# Fitting a minibinder to a surface of mixed chemistry

How does a small protein hold on to a surface where oily side chains, charged groups and exposed backbone lie side by side? Covering hydrocarbon is generally favorable, but a polar group that gives up its water needs a partner in return. We meet this problem on an archaeal 3,4-dihydroxy-2-butanone 4-phosphate synthase, which we approach with a helical minibinder of 77 residues.

Here is the target: MASQVEAAIEAFTKGNPVMIFDSSFREQETDLLWPASAATPSIMRRLRKDCGGLLFLAIGNEVGELFGLPWLQDIHSHPNLVEENPILSELITDDLKYDSKSAFTLSLNHRDTFTGITDKDRALTTRRFGELTNELFSNGSNHLEAHKALGKEFRTPGHIPLCRESPGGLKSRQGHTELAVAMARLAGLPPCTIGAEMLQPEGDGALSVEDAKKYAIKNGIPMLTGEDILSVFGII

And here is our starting binder: SRDYNAKYFLELFKENPKALEFFKRRAKKGLNPFYYEILERAYKKADPDSELAKRLKKILKEVKQSPNFQALMKKLQ

Predicted complex (target, then binder):
């Protein structure tokens, strides 16, 4: 358990993947994850072929603040938009089983993508987002510089959905987004993590934790639980 | 980003003594230099008059004295 945390940190630091099973008391799903700046077309292909779940780019709350990326739920609930688009009030997300709020923020494409959907294009979008974030943090860039830099390289909507960490982080939410960005932080990386949920290749549900463990062993990938992460951060 | 990481972990250690203790234990095991590096960066960022800075200074001293950490640093030199 503790040795898997160290193995995961070593792997992530080198741009290698980790797996995280969120919890027996949550969705009971396993994600396959890479640092965003490590993204390649081969990695996108692997996520598409071996996971099959939603491709998501998890970003730290501070990354969302730097770039001014609002949660979609906040946009959709804005009074002026609801007044002009009454359907938004009918579609209010108020019945999530595990969380009070959706993690989704804006989706992005890099402006140099062709269609945005291919393994090549999604790798470009993902990698450049991670790299740009690192450059801006290293330079101590302010919000205005960050907004201009993001807008120069990216457009919305796009084919990479972003998920933004809740403002309270792991204390307030222990979902896929929070765990994914925590992993990047433990590795000393910018909190930008690409991944997907692992689904059954021959069934209709989530990959079982037992089959996820088999995949991890076969491929030499460190596998953690959400509890492992929470323990490191002093939540439990 | 390195300065940002130091700020993040400094705040984490202020809020979560368990996390600070975890990083101390991992640094002393001498398996990965990352834990010591984070503790050191947080210390450099901390208010030097704070209680956390005093604890970090003590922790860094304990880690440097541990045989496993010394072996790691010798191996990396």
């Amino acid at each position: 358990m503790a040795s898997q945390v160290e193995a995961a940190i070593e792997a992530f630091t080198k741009g290698n993947p980790v797996m995280i099973f969120d919890s027996s008391f949550r969705e009971q799903e396993t994600d396959l994850l890479w640092p965003a700046s490590a993204a390649t077309p081969s990695i996108m292909r692997r996520l598409r072929k071996d996971c099959g779940g939603l491709l998501f780019l998890a970003i730290g709350n501070e990354v969302g603040e730097l770039f001014g990326l609002p949660w979609l739920q906040d946009i959709h609930s804005h009074p002026n938009l609801v007044e002009e688009n009454p359907i938004l009030s009918e579609l209010i997300t108020d019945d999530l089983k595990y969380d009070s709020k959706s993690a989704f923020t804006l989706s992005l494409n890099h402006r140099d993508t062709f269609t945005g959907i291919t393994d090549k294009d999604r790798a470009l979008t993902t990698r450049r987002f991670g790299e740009l974030t690192n450059e801006l943090f290293s330079n101590g860039s302010n919000h205005l510089e960050a907004h201009k830099a993001l807008g120069k390289e990216f457009r919305t909507p796009g084919h990479i959905p972003l998920c933004r960490e809740s403002p309270g982080g792991l204390k307030s939410r222990q979902g896929h987004t929070e765990l994914a960005v925590a992993m990047a932080r433990l590795a000393g990386l910018p909190p930008c993590t690409i991944g997907a949920e692992m689904l059954q290749p021959e069934g209709d549900g989530a990959l079982s934790v037992e089959d996820a463990k088999k995949y991890a062993i076969k491929n030499g990938i460190p596998m953690l639980t959400g509890e492992d992460i929470l323990s490191v951060f002093g939540i439990i | 980003s390195r300065d940002y990481n130091a700020k993040y972990f400094l705040e984490l250690f202020k809020e979560n003594p368990k996390a600070l203790e975890f990083f101390k234990r991992r640094a002393k095991k001498g398996l990965n230099p990352f834990y010591y590096e984070i503790l050191e960066r947080a210390y450099k960022k901390a208010d030097p008059d704070s209680e956390l800075a005093k604890r970090l200074k003590k922790i860094l001293k304990e880690v440097k004295q541990s045989p496993n950490f010394q072996a790691l640093m010798k191996k990396l030199q």

Every structure and every effect on binding comes from a computer model's assessment of the interface, and none is measured. Each mutant is made from the running best and compared with it.

## 1. N32→F

In the N32→F mutant, predicted recognition of the target improves over the starting design. The asparagine, in a binder loop, has no steady partner, whereas phenylalanine lies against target E6, I9 and E10, plausibly covering the isoleucine and the glutamates' hydrocarbon stems. The binder also shifts, bringing its F9 to target L186 and its F23 to target V232. We keep the replacement.

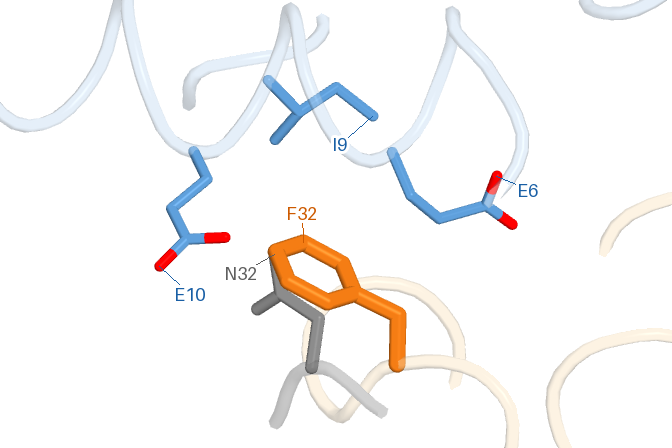
N32→F, with the old side chain gray, the new one orange, and target E6, I9 and E10 blue. In every panel, a dashed line is a polar contact in that particular model; the text goes by what most predictions agree on, which may be fewer bonds.

## 2. Y4→R and K18→Q

Together, Y4→R and K18→Q are predicted to reduce affinity sharply. In helix 1, binder Y4 rests on target F137 and P191, and in helix 2, K18 meets target G234. The mutant cannot be placed reliably. Arginine may suit that nonpolar patch poorly, but we cannot separate the replacements, and keep neither.

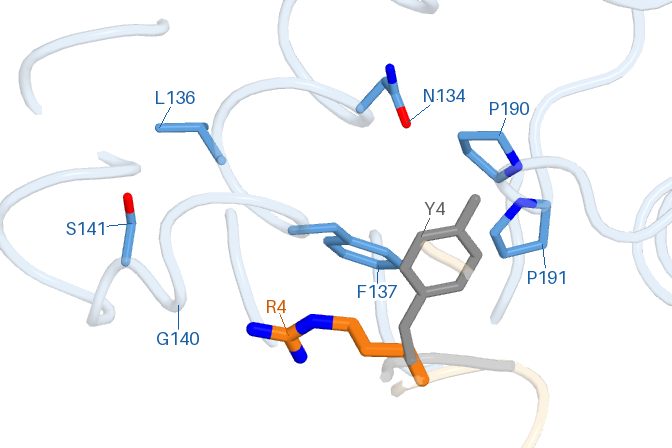
Y4→R near target F137, P190 and P191.

## 3. L12→E

As far as modelled binding goes, L12→E is highly detrimental. This helix 1 leucine sits against target F233, and with glutamate no dependable binding arrangement emerges. In this setting, a charge beside the aromatic ring probably costs too much to desolvate. The running best stands.

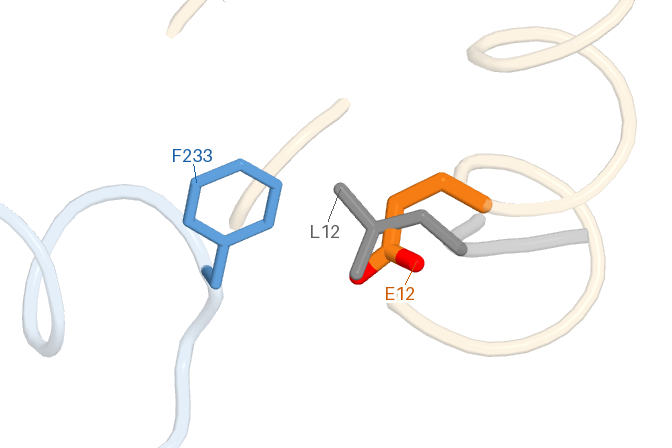
L12→E beside target F233.

## 4. K18→N, F23→S and Y35→N

Against the running best, K18→N with F23→S and Y35→N computes as far worse. Binder K18 and F23 touch target G234 and V232 respectively, while Y35, in helix 3, hydrogen-bonds to target E6. Shorter polar side chains may fall short of these partners, though the mutant's placement is too uncertain to tell. We discard it.

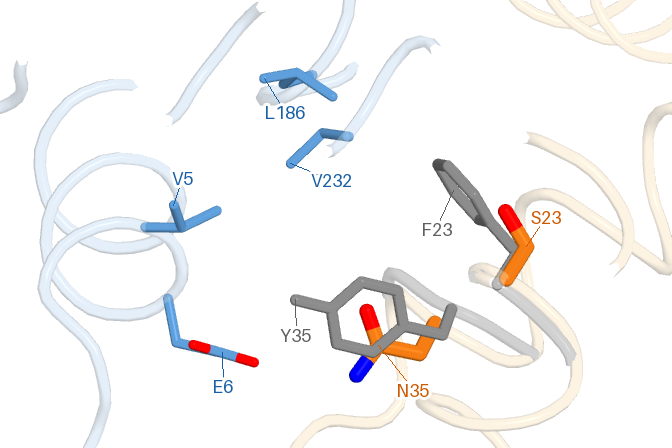
Y35→N and F23→S, laid onto the earlier pose, with target V5, E6, L186 and V232.

## 5. N5→L, L12→P and F34→L

In the prediction, N5→L, L12→P and F34→L appear to compromise binding severely. Beforehand, binder N5 hydrogen-bonds to the backbone of target G188, L12 meets target F233, and F34 covers target I9 and L186. Afterwards we have no trustworthy complex. Proline could disrupt helix 1, but its effect is not isolated. Nothing carries forward.

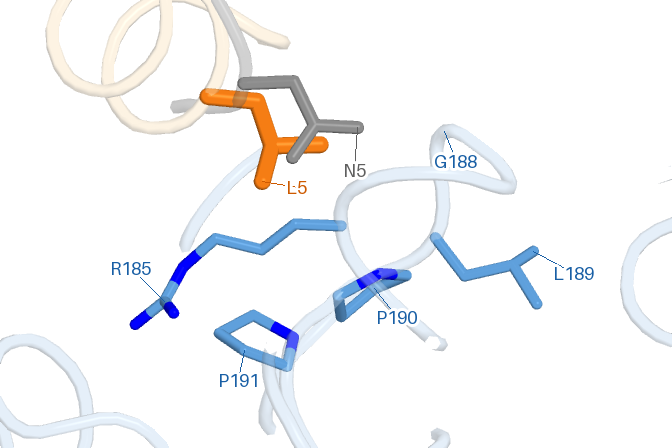
N5→L near target R185, G188 and L189.

## 6. L31→K

In the L31→K mutant, predicted recognition is poorer than in the running best. The loop leucine only grazes target E6, and lysine finds no lasting partner. Elsewhere, hydrogen bonds from binder N5 to target G188 and from binder R26 to target S3 disappear, so the cost may be indirect. We set this mutant aside.

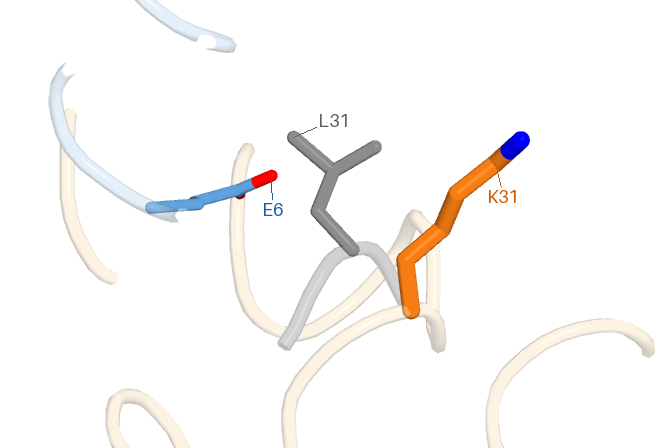
L31→K near target E6.

## 7. R2→K, R26→M and F34→I

The computed verdict on R2→K, R26→M and F34→I is strongly affinity-reducing. Binder position 2 stays unengaged. Methionine at 26 still touches target E6, but loses arginine's salt bridge to it and the hydrogen bond to target S3. Isoleucine at 34 exchanges target I9 and L186 for A187 and G188. Either change could outweigh a new salt bridge between binder E15 and target K171. We keep none.

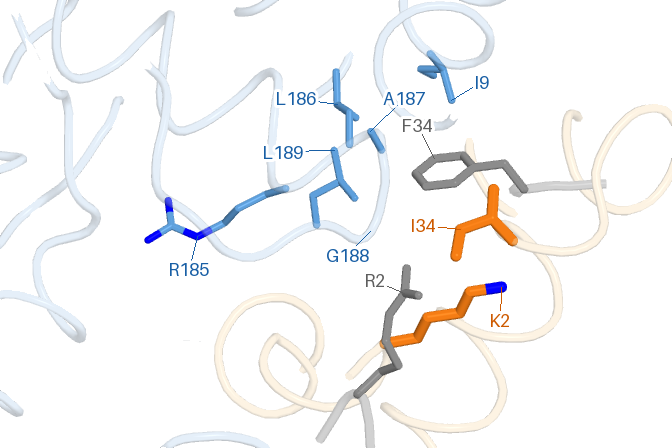
F34→I and R2→K with target I9, L186, A187 and G188.

## 8. E15→A and F34→W

For predicted binding, E15→A with F34→W is detrimental. Binder position 15 only brushes target K171, before and after. Tryptophan retains target I9 and L186, reaches G188 and hydrogen-bonds to the L186 backbone, while binder R26 loses its bond to target S3. These contacts do not readily explain the decline, and the pair is dropped.

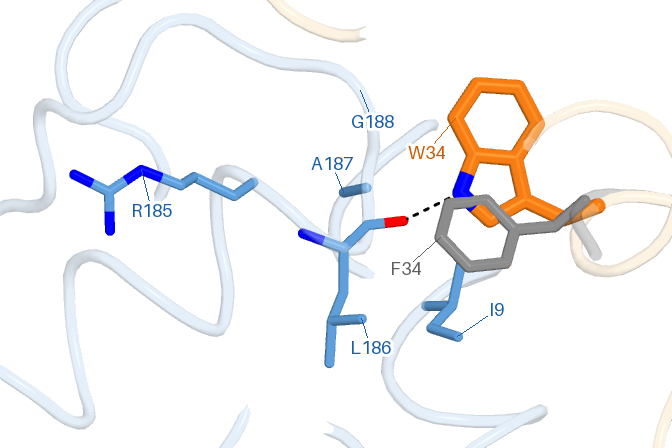
F34→W with target I9, L186 and G188.

## 9. K18→L

Compared with the running best, K18→L is predicted to be worse. Both side chains meet target G234, and binder Y4 even gains a hydrogen bond to the backbone of target L189. The contacts leave this result unexplained. Lysine stays.

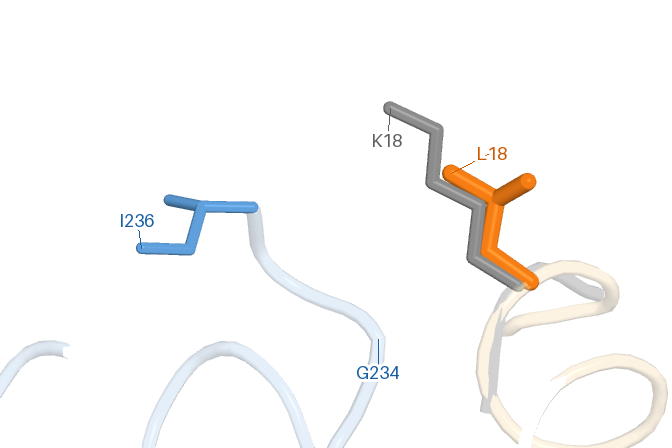
K18→L beside target G234 and I236.

## 10. Y4→L

In the model, Y4→L appears to weaken binding. Leucine keeps tyrosine's partners, target F137 and P191, and adds P190. However, binder N5 loses its hydrogen bond to target G188, and binder F32 leaves target E10. Perhaps the broad ring seats the binder better than a branched chain does. We retain tyrosine.

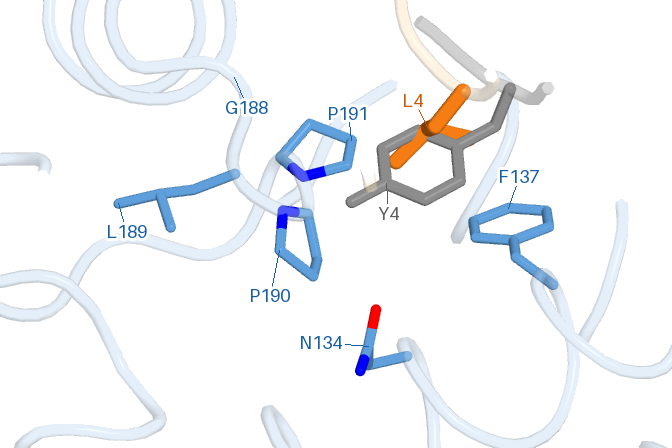
Y4→L with target F137, P190 and P191.

## 11. R2→Y, N5→L and L12→E

With R2→Y, N5→L and L12→E, predicted recognition improves over the running best. Binder Y2 just skims target G188. L5 gives up asparagine's hydrogen bond but lies against target R185 and G188, and E12 still touches target F233. The binder repositions, so that its Y8 hydrogen-bonds to target R185, its F9 reaches target F233, and its E15 pairs with target K171.

Remember that L12→E alone fares very badly. The shifted pose may accommodate the charge, but we cannot credit any single replacement. All three carry forward.

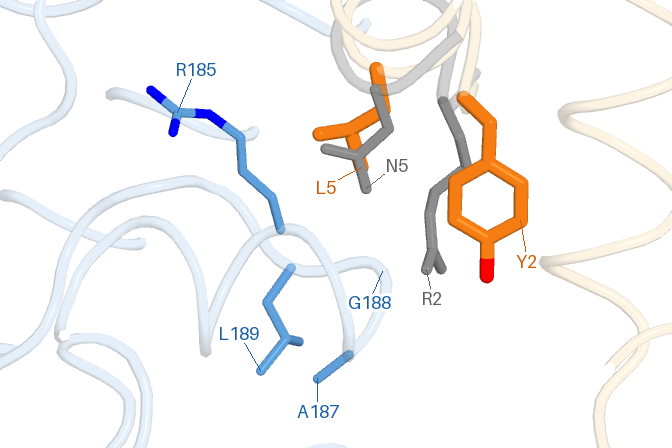
N5→L and R2→Y with target R185, A187, G188 and L189.

## 12. E15→D and F22→R

E15→D with F22→R is expected to lower affinity greatly. Binder E15 forms the salt bridge to target K171, and F22, in helix 2, nestles among target V5, I9 and V232. The mutant has no convincing placement. Aspartate may be too short for the bridge, and arginine would bring charge into an oily patch. We keep neither.

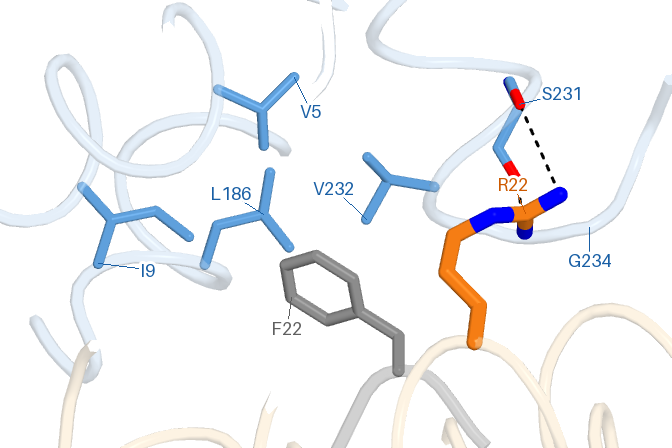
F22→R with target V5, I9 and V232.

## 13. F34→Q

Where computed binding is concerned, F34→Q is very damaging. The ring in helix 3 lies over target G188, whereas glutamine hydrogen-bonds to the backbone of target A187. Glycine leaves its backbone open to a flat ring, and the polar bond apparently cannot make up for that cover. Phenylalanine stays.

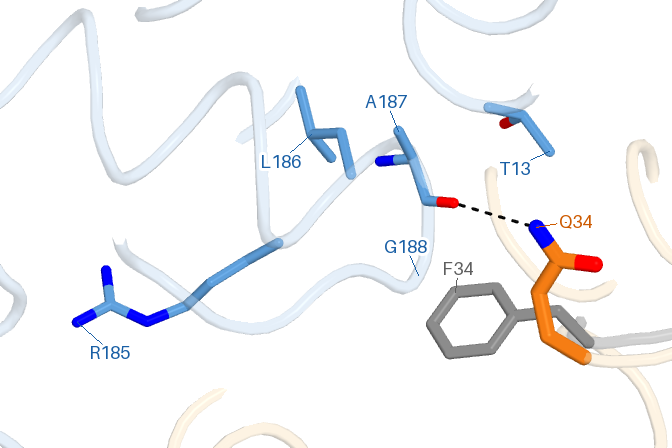
F34→Q near target L186, A187 and G188.

## 14. F9→E, N16→F and K29→H

Set against the running best, F9→E with N16→F and K29→H comes out far worse in the prediction. Binder F9 contacts target R185 and F233, loop residue N16 also meets that F233, and K29 forms a salt bridge with target E6. The mutant's docking is uncertain. Burying a carboxylate or losing the ion pair could each contribute, as could added bulk in the loop. We discard it.

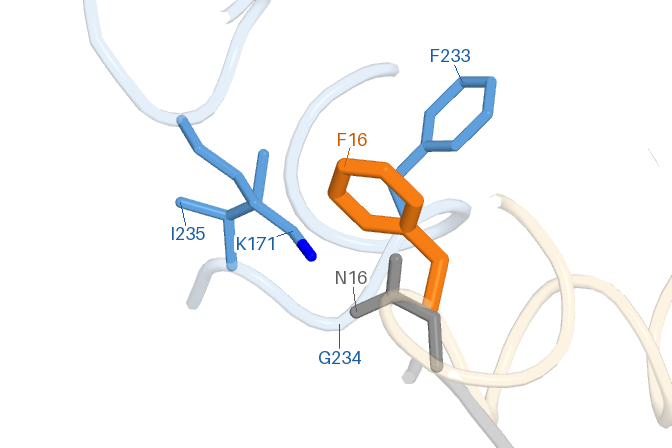
N16→F, laid onto the earlier pose, with target K171, F233 and G234.

## 15. F9→Q and Y35→V

F9→Q and Y35→V appear to undermine modelled binding severely. We remove both the ring that meets target R185 and F233 and the tyrosine that hydrogen-bonds to the backbone of target L186, and no reliable arrangement remains. Glutamine is neutral, so added charge is not the problem here, but either lost aromatic could be. Both originals stay.

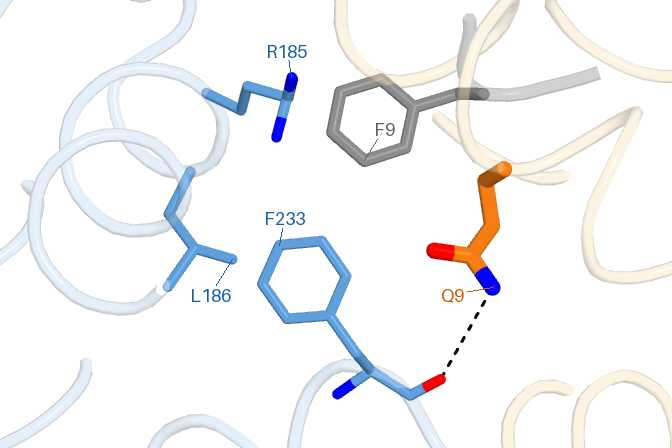
F9→Q with target R185, L186 and F233.

## 16. A19→L and L31→K

In the mutant with A19→L and L31→K, predicted recognition surpasses that of the running best. Binder A19, in helix 2, shares a backbone hydrogen bond with target V232, whereas leucine presses against target V232 and F233. Binder position 31, previously unengaged, now forms a salt bridge with target E10.

L31→K alone is unfavorable in the earlier design, where it finds no partner. Its value may depend on the pose, or leucine may supply the gain. We keep both.

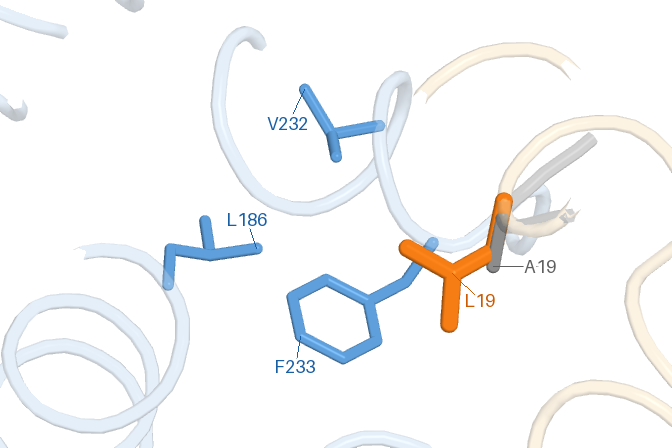
A19→L with target L186, V232 and F233.

## 17. K58→E

The prediction for K58→E is roughly affinity-neutral. Neither side chain at this helix 4 position engages the target, which probably explains why reversing the charge matters so little. The running best is unchanged.

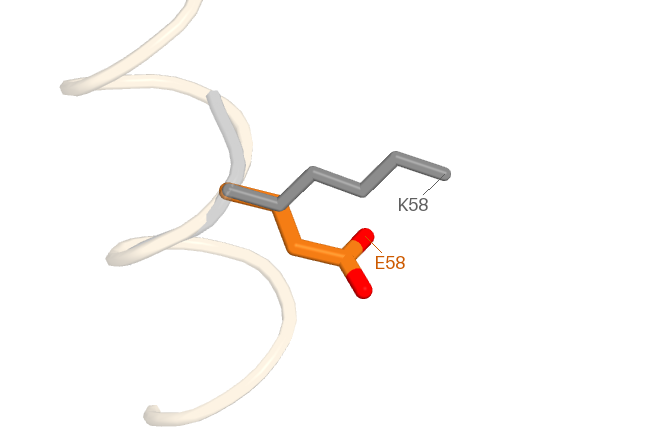
K58→E, with no target residue close enough to draw.

## What this target asks of a binder

The best design overall carries R2→Y, N5→L, L12→E, A19→L, L31→K and N32→F. It is predicted to bind far better than the start, with a confidently modelled interface.

Here is its sequence: SYDYLAKYFLEEFKENPKLLEFFKRRAKKGKFPFYYEILERAYKKADPDSELAKRLKKILKEVKQSPNFQALMKKLQ

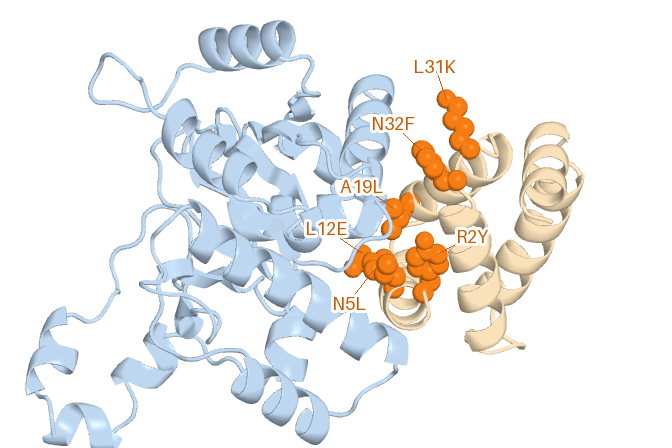
The final complex, with the target pale blue, the binder pale orange, and side chains that differ from the start as orange spheres.

The predictions favor an interface built around aromatic and aliphatic side chains. Binder Y4 covers target F137 and P190, F9 meets target R185, L186 and F233, F22 sits among target V5, I9 and V232, and F34 lies over target G188. Leucines at binder positions 5 and 19 extend this cover. Phenylalanine at 32 helps when introduced, although it is not among the final steady contacts.

Around these, the favored design matches polar partners. Binder E15 pairs with target K171, R26 and K29 with target E6, and K31 with target E10. Binder Y8 hydrogen-bonds to target R185, while K18 and Y35 reach the target backbone at I236 and L186.

The predictions argue against leucine at binder positions 4 and 18 and glutamine at 34. Less directly, since these come with other replacements, they discourage polar or charged side chains at 9 and 22 and proline within helix 1. Charges at 12 and 31 are unfavorable alone yet belong to the best design, so they are best judged together with their neighbors and the pose.